A binder to this site on a DUF1617 family protein from Lactobacillaceae faces a chemically mixed surface. Nonpolar side chains lie among amides and charges of both signs, mostly on helices, so the binder must cover greasy patches without stranding polar groups away from water.

The target sequence is: MNTVTFKNSELVHISNLLTSLKLSGKASRGRSKLVKLLAKKEQEYNDDFNEIRKPHILLDDSGQPIIQDDKVQFKTKEDRLQVNIELEELSNEQAVIDITEYKEKLDALYQALDSYPYELERMDAMAYDTLMDQLEESMEDK

The starting design, a 94-residue helical minibinder, is: SREERDLEAIEKIVNLFEKEAKKFAGLLDPVSMQARSIFRTAKKFGLSAEKIAKKIVNFLEFEEENIKFEEEELEVLRKIIELLKKLLEKIRRQ

All structures and binding changes described here are computed predictions, with no laboratory measurement behind them. Each variant is made from and compared with the parent, the best design so far, and mutations always refer to the binder.

## Q34A and E63R

Q34, in helix 2, only grazes target V12, Y45 and N46, while E63, in helix 3, sits near the like charge of target E42. The variant shows a predicted gain in affinity and becomes the parent. The binder shifts, with A34 resting against V12 and R63 forming a salt bridge to E42 and a hydrogen bond to target S15. Turning repulsion into attraction is a plausible cause, although the two mutations cannot be credited separately.

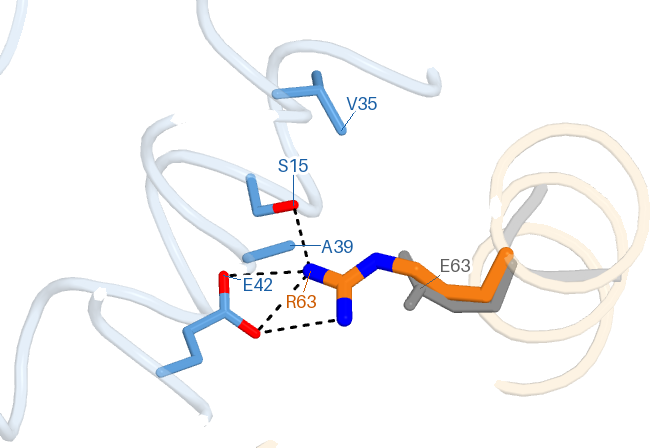
E63R near target S15 and E42 (blue), with the old side chain gray, the new one orange and the old binder laid onto the new pose. Here and below, any dashes link polar atoms that lie close in one sampled model; the text goes by what most predictions agree on, which may be fewer bonds.

## M33L and K55E

M33, in helix 2, lies against target Y45, N46 and F49. K55, in helix 3, touches target M123 and pairs with D124. This variant is predicted to bind far more loosely and is dropped. No reliable pose emerges, but an acid facing D124 would probably be repelled, and branched leucine may fit less well than flexible methionine.

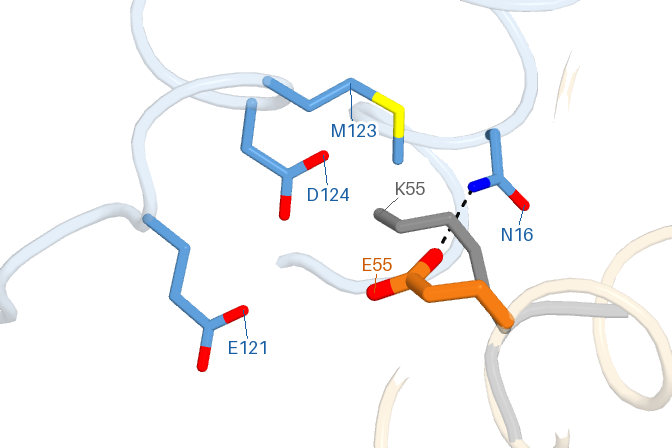
K55E with target N16, E121, M123 and D124.

## L27F and F45L

Loop residue L27 brushes target Q43, and F45, in helix 2, covers target R122, M123 and M126. Following these mutations, modelled binding is essentially unaltered, so the parent stays. F27 makes fuller contact with Q43 and L45 keeps the same partners, while binder K51 loses its salt bridge to target E121. Gains and losses may cancel.

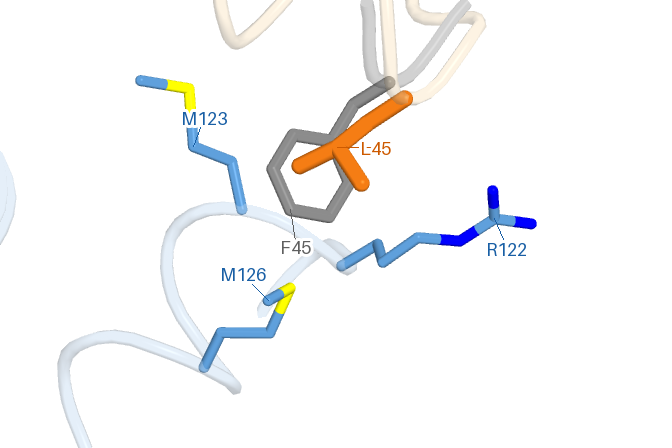
F45L with target R122, M123 and M126.

## A34T and R63E

A34 touches target V12, and R63 engages target S15 and E42. The pair makes for a much worse predicted binder, which cannot be placed with confidence. Restoring the acid beside E42 is a likely cause, though the larger threonine may also contribute.

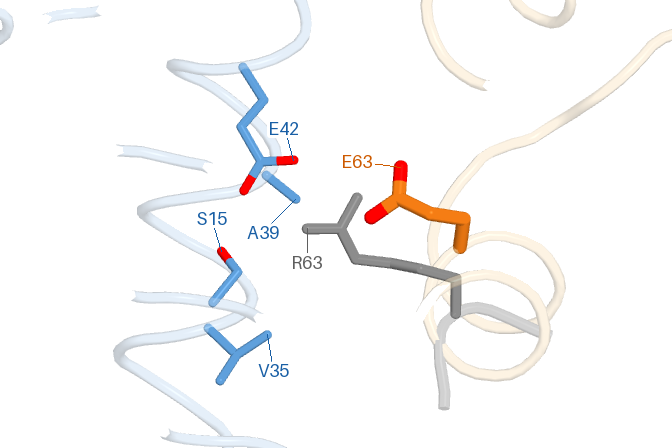
R63E with target S15, V35, A39 and E42.

## M33L and A34P

These helix 2 neighbours span target Y45, N46, F49 and V12. The computed outcome is strongly negative for binding, with no dependable pose. Proline lacks the backbone hydrogen needed for helical bonding and may distort the helix, but its effect is entangled with that of M33L.

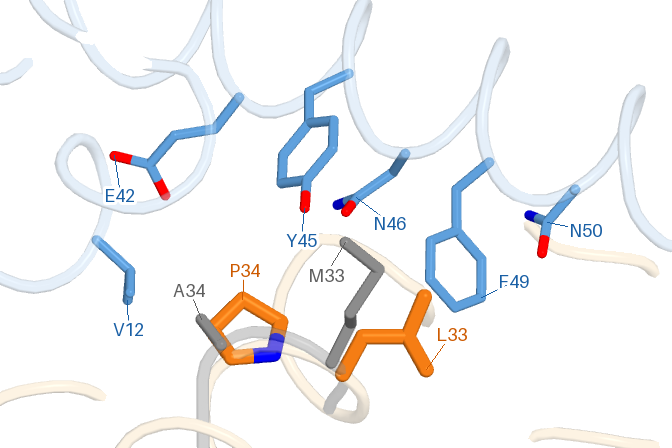
M33L and A34P with target V12, Y45, N46 and F49.

## D29H and K55S

D29, early in helix 2, hydrogen-bonds to target N50, while K55 meets target M123 and D124. Much weaker binding is computed, and the binder's position is uncertain. Short, neutral serine cannot keep the salt bridge, and histidine may be a poor substitute beside N50.

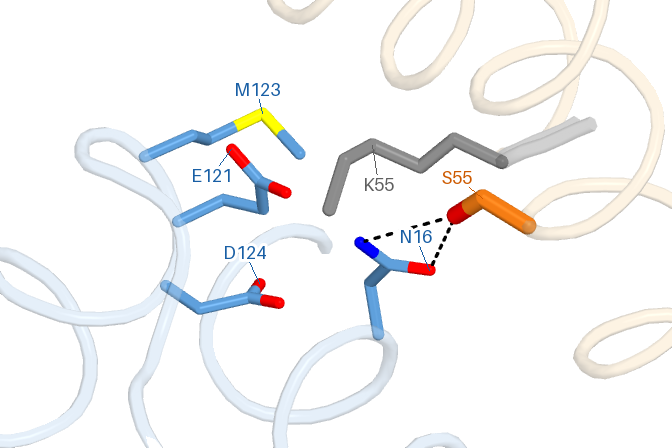
K55S with target N16, E121, M123 and D124.

## M33I and F59Y

M33 contacts target Y45, N46 and F49, and F59, in helix 3, contacts target V12 and N16. The variant shows a large predicted loss in affinity. I33 makes no consistent contact, whereas Y59 keeps V12 and adds a hydrogen bond to target E42. Losing methionine's reach could explain the result, and would fit both M33L variants, although tyrosine may carry its own cost.

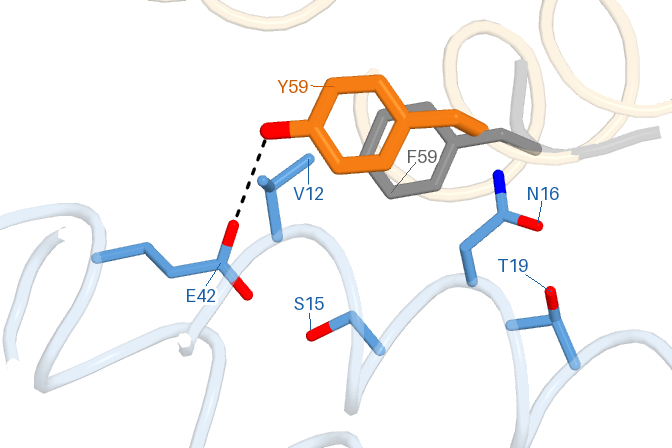
F59Y with target V12, N16 and E42.

## N15D

N15, in helix 1, touches and hydrogen-bonds to target D70. The variant is expected to bind about as well as the parent, which is retained. D15 still touches D70 but trades the hydrogen bond for a like-charge approach. This contact with a target loop probably matters little, perhaps because water screens the charges.

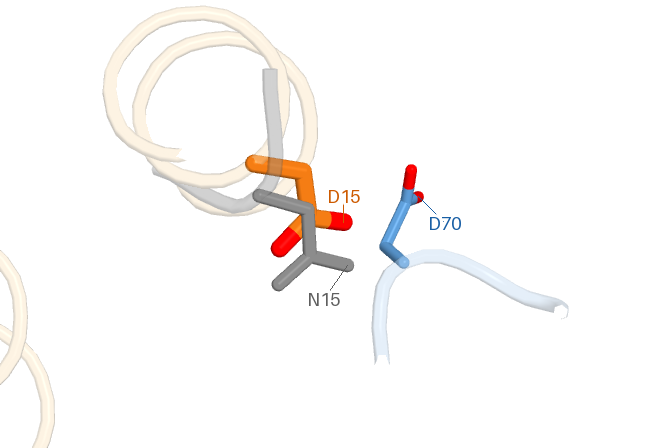
N15D with target D70.

## F45L

The F45 ring lies across target R122, M123 and M126, and its backbone hydrogen-bonds to R122. Following this single mutation, predicted binding is reduced. Leucine keeps all these partners, so the contacts alone do not explain the loss, though a broad ring may cover them better. The neutral result with L27F now suggests that F27 offers some compensation.

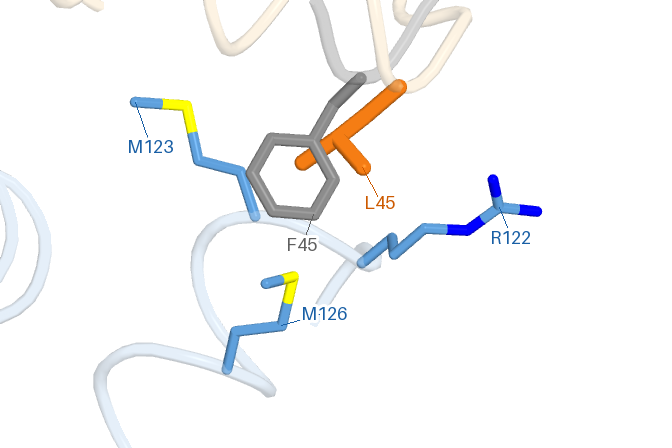
F45L beside target R122, M123 and M126.

## I38L

I38, in helix 2, sits against target V12 and N16. Leucine makes for a worse predicted binder. It keeps N16 but loses V12. Because the two side chains are isomers, the position of the branch probably determines the fit.

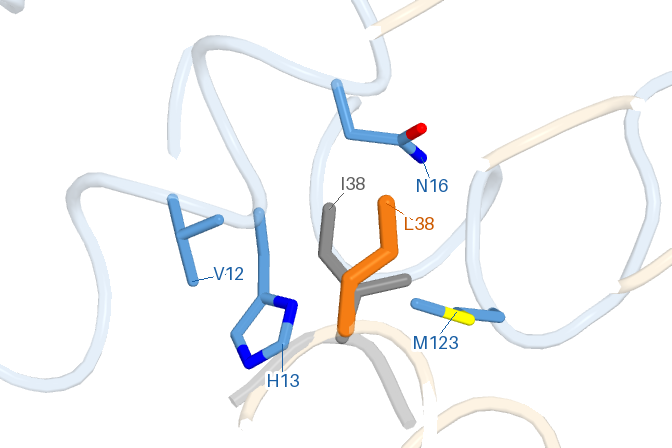
I38L with target V12, H13, N16 and M123.

## F45Q and F62L

F45 covers the patch around target M123, and F62, in helix 3, lies against target T19, R31 and V35. Relative to the parent, the computed outcome is sharply negative, and no trustworthy pose remains. Removing both rings probably sacrifices nonpolar packing in two places, in unknown proportions.

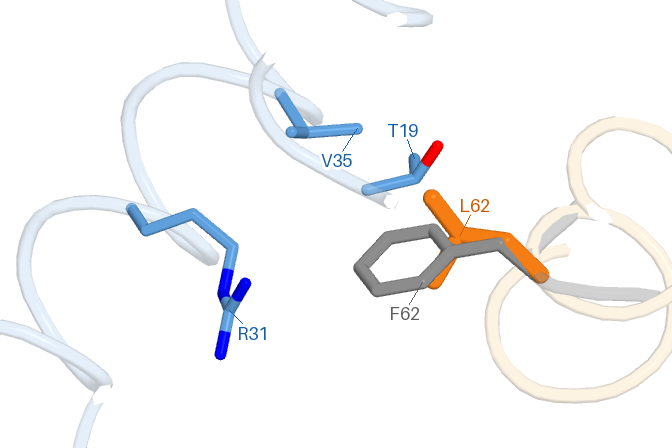
F62L with target T19, R31 and V35, the variant laid onto the parent's pose.

## D29Y and F45Y

D29 hydrogen-bonds to target N50, and F45 meets target R122, M123 and M126. The calculation gives far weaker binding. Y29 turns to target R53, touching it and forming a hydrogen bond, while Y45 keeps its packing but loses the backbone bond to R122. Binder P30, T41 and F59 also lose contacts, suggesting that one or both tyrosines disturb the wider fit.

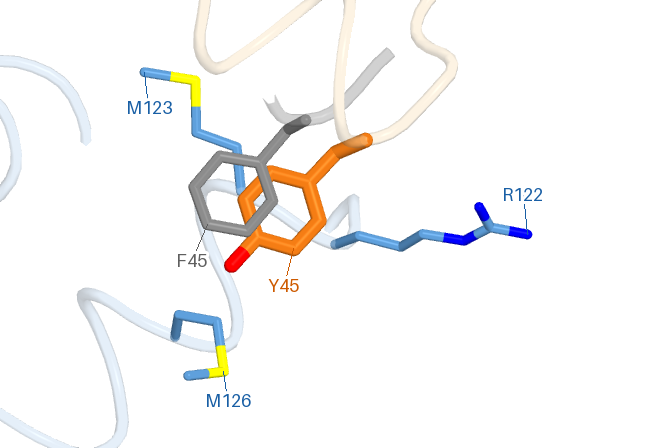
F45Y with target R122, M123 and M126.

## S37V

S37, in helix 2, hydrogen-bonds to target H13. Valine brings a predicted gain in affinity, and this variant becomes the parent. V37 gives up that bond and settles against target V12. Binder T41 also loses its hydrogen bond to H13, and binder F59 leaves V12. The new nonpolar contact apparently outweighs these losses, perhaps because water can replace the polar bonds.

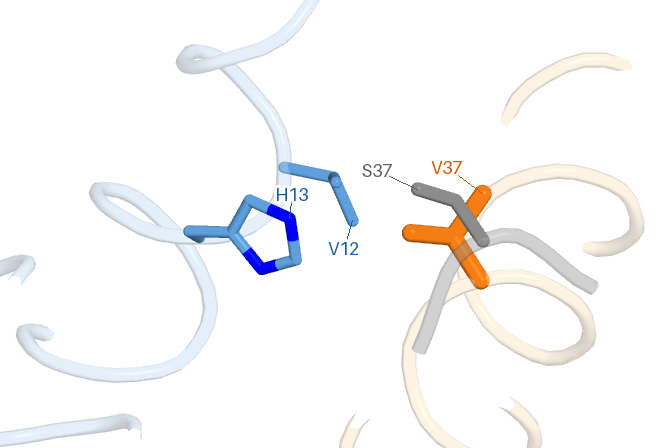
S37V with target V12 and H13.

## A34K and R63H

A34 rests on target V12, while R63 bonds to target S15 and E42. The variant is modelled to bind much more loosely than its parent. K34 keeps V12, reaches target Y45 and hydrogen-bonds to target N46, but H63 scarcely reaches E42. Histidine is shorter than arginine and mostly neutral, so the lost salt bridge is a likely cause, possibly alongside crowding by lysine.

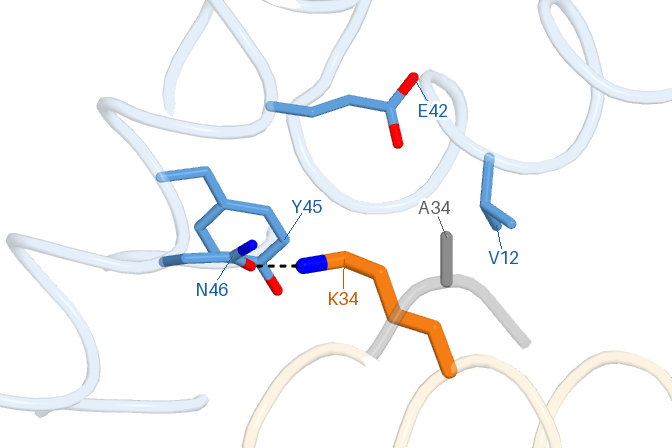
A34K with target V12, E42, Y45 and N46.

## L27S and K55R

In this parent, L27 contacts target Q43, and K55 touches target N16 and M123 while pairing with D124. Following the two mutations, predicted binding is enhanced, and both are carried forward. S27 only skims Q43. R55 keeps the salt bridge and lies along target N16 and S20, while binder L47 gains contact with M123. Arginine's broader reach may be responsible, though neither mutation is tested alone.

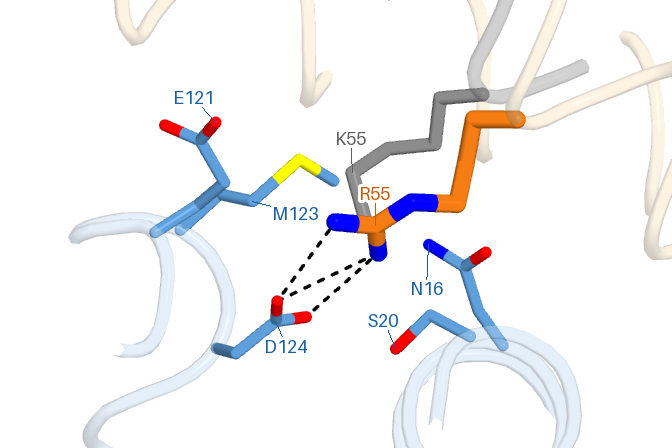
K55R with target N16, S20, M123 and D124.

## K51Y

K51, in helix 3, forms a salt bridge with target E121. Tyrosine makes for a far worse predicted binder. Y51 lies against E121 and hydrogen-bonds to target D124, while distant binder D29 loses its bonds to target N46 and N50. Since the same salt bridge disappears without net cost in the L27F and F45L variant, the wider disturbance probably contributes.

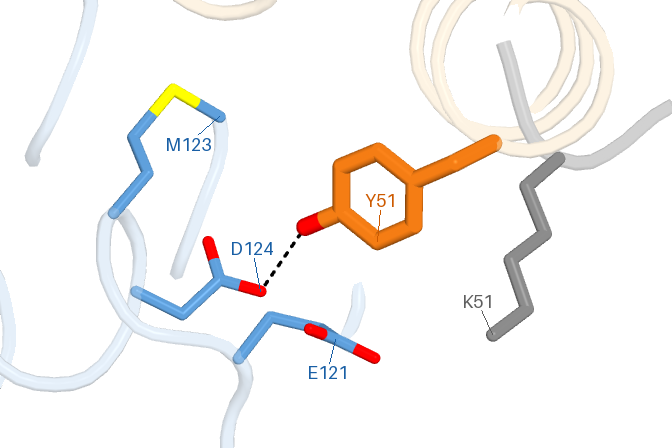
K51Y with target E121, M123 and D124.

## The resulting design

The best design carries L27S, Q34A, S37V, K55R and E63R. It has a confidently modelled interface and is predicted to bind far better than the starting design.

Its sequence is: SREERDLEAIEKIVNLFEKEAKKFAGSLDPVSMAARVIFRTAKKFGLSAEKIAKRIVNFLEFREENIKFEEEELEVLRKIIELLKKLLEKIRRQ

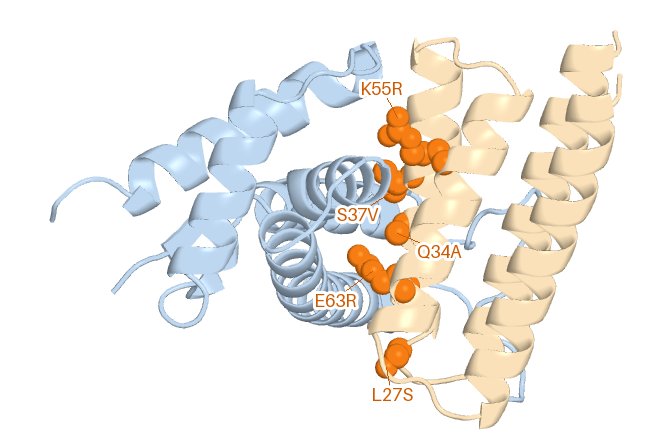
The final complex, with the target pale blue, the binder pale orange and side chains that differ from the start as orange spheres.

The predictions favor close nonpolar packing by helix 2. The clearest evidence comes from single mutations, which support the β-branched V37 and I38 against target V12, and F45 against target R122 and M123. Paired mutations suggest, less firmly, a small alanine at binder position 34, methionine at 33 to reach target F49, and aspartate at 29 to bond with target N46 and N50.

Along helix 3, the predictions favor long, positive side chains opposite the target's acids: K51 at E121, R55 at D124 and R63 at E42. Binder F62, against target T19 and R31, also seems worth keeping, whereas binder positions 15 and 27 appear more tolerant. The changes to avoid are acids or short side chains at 55 and 63, tyrosine at 51, proline or added bulk at 34, and leucine in place of I38 or F45, where a similar nonpolar character does not appear to substitute for shape.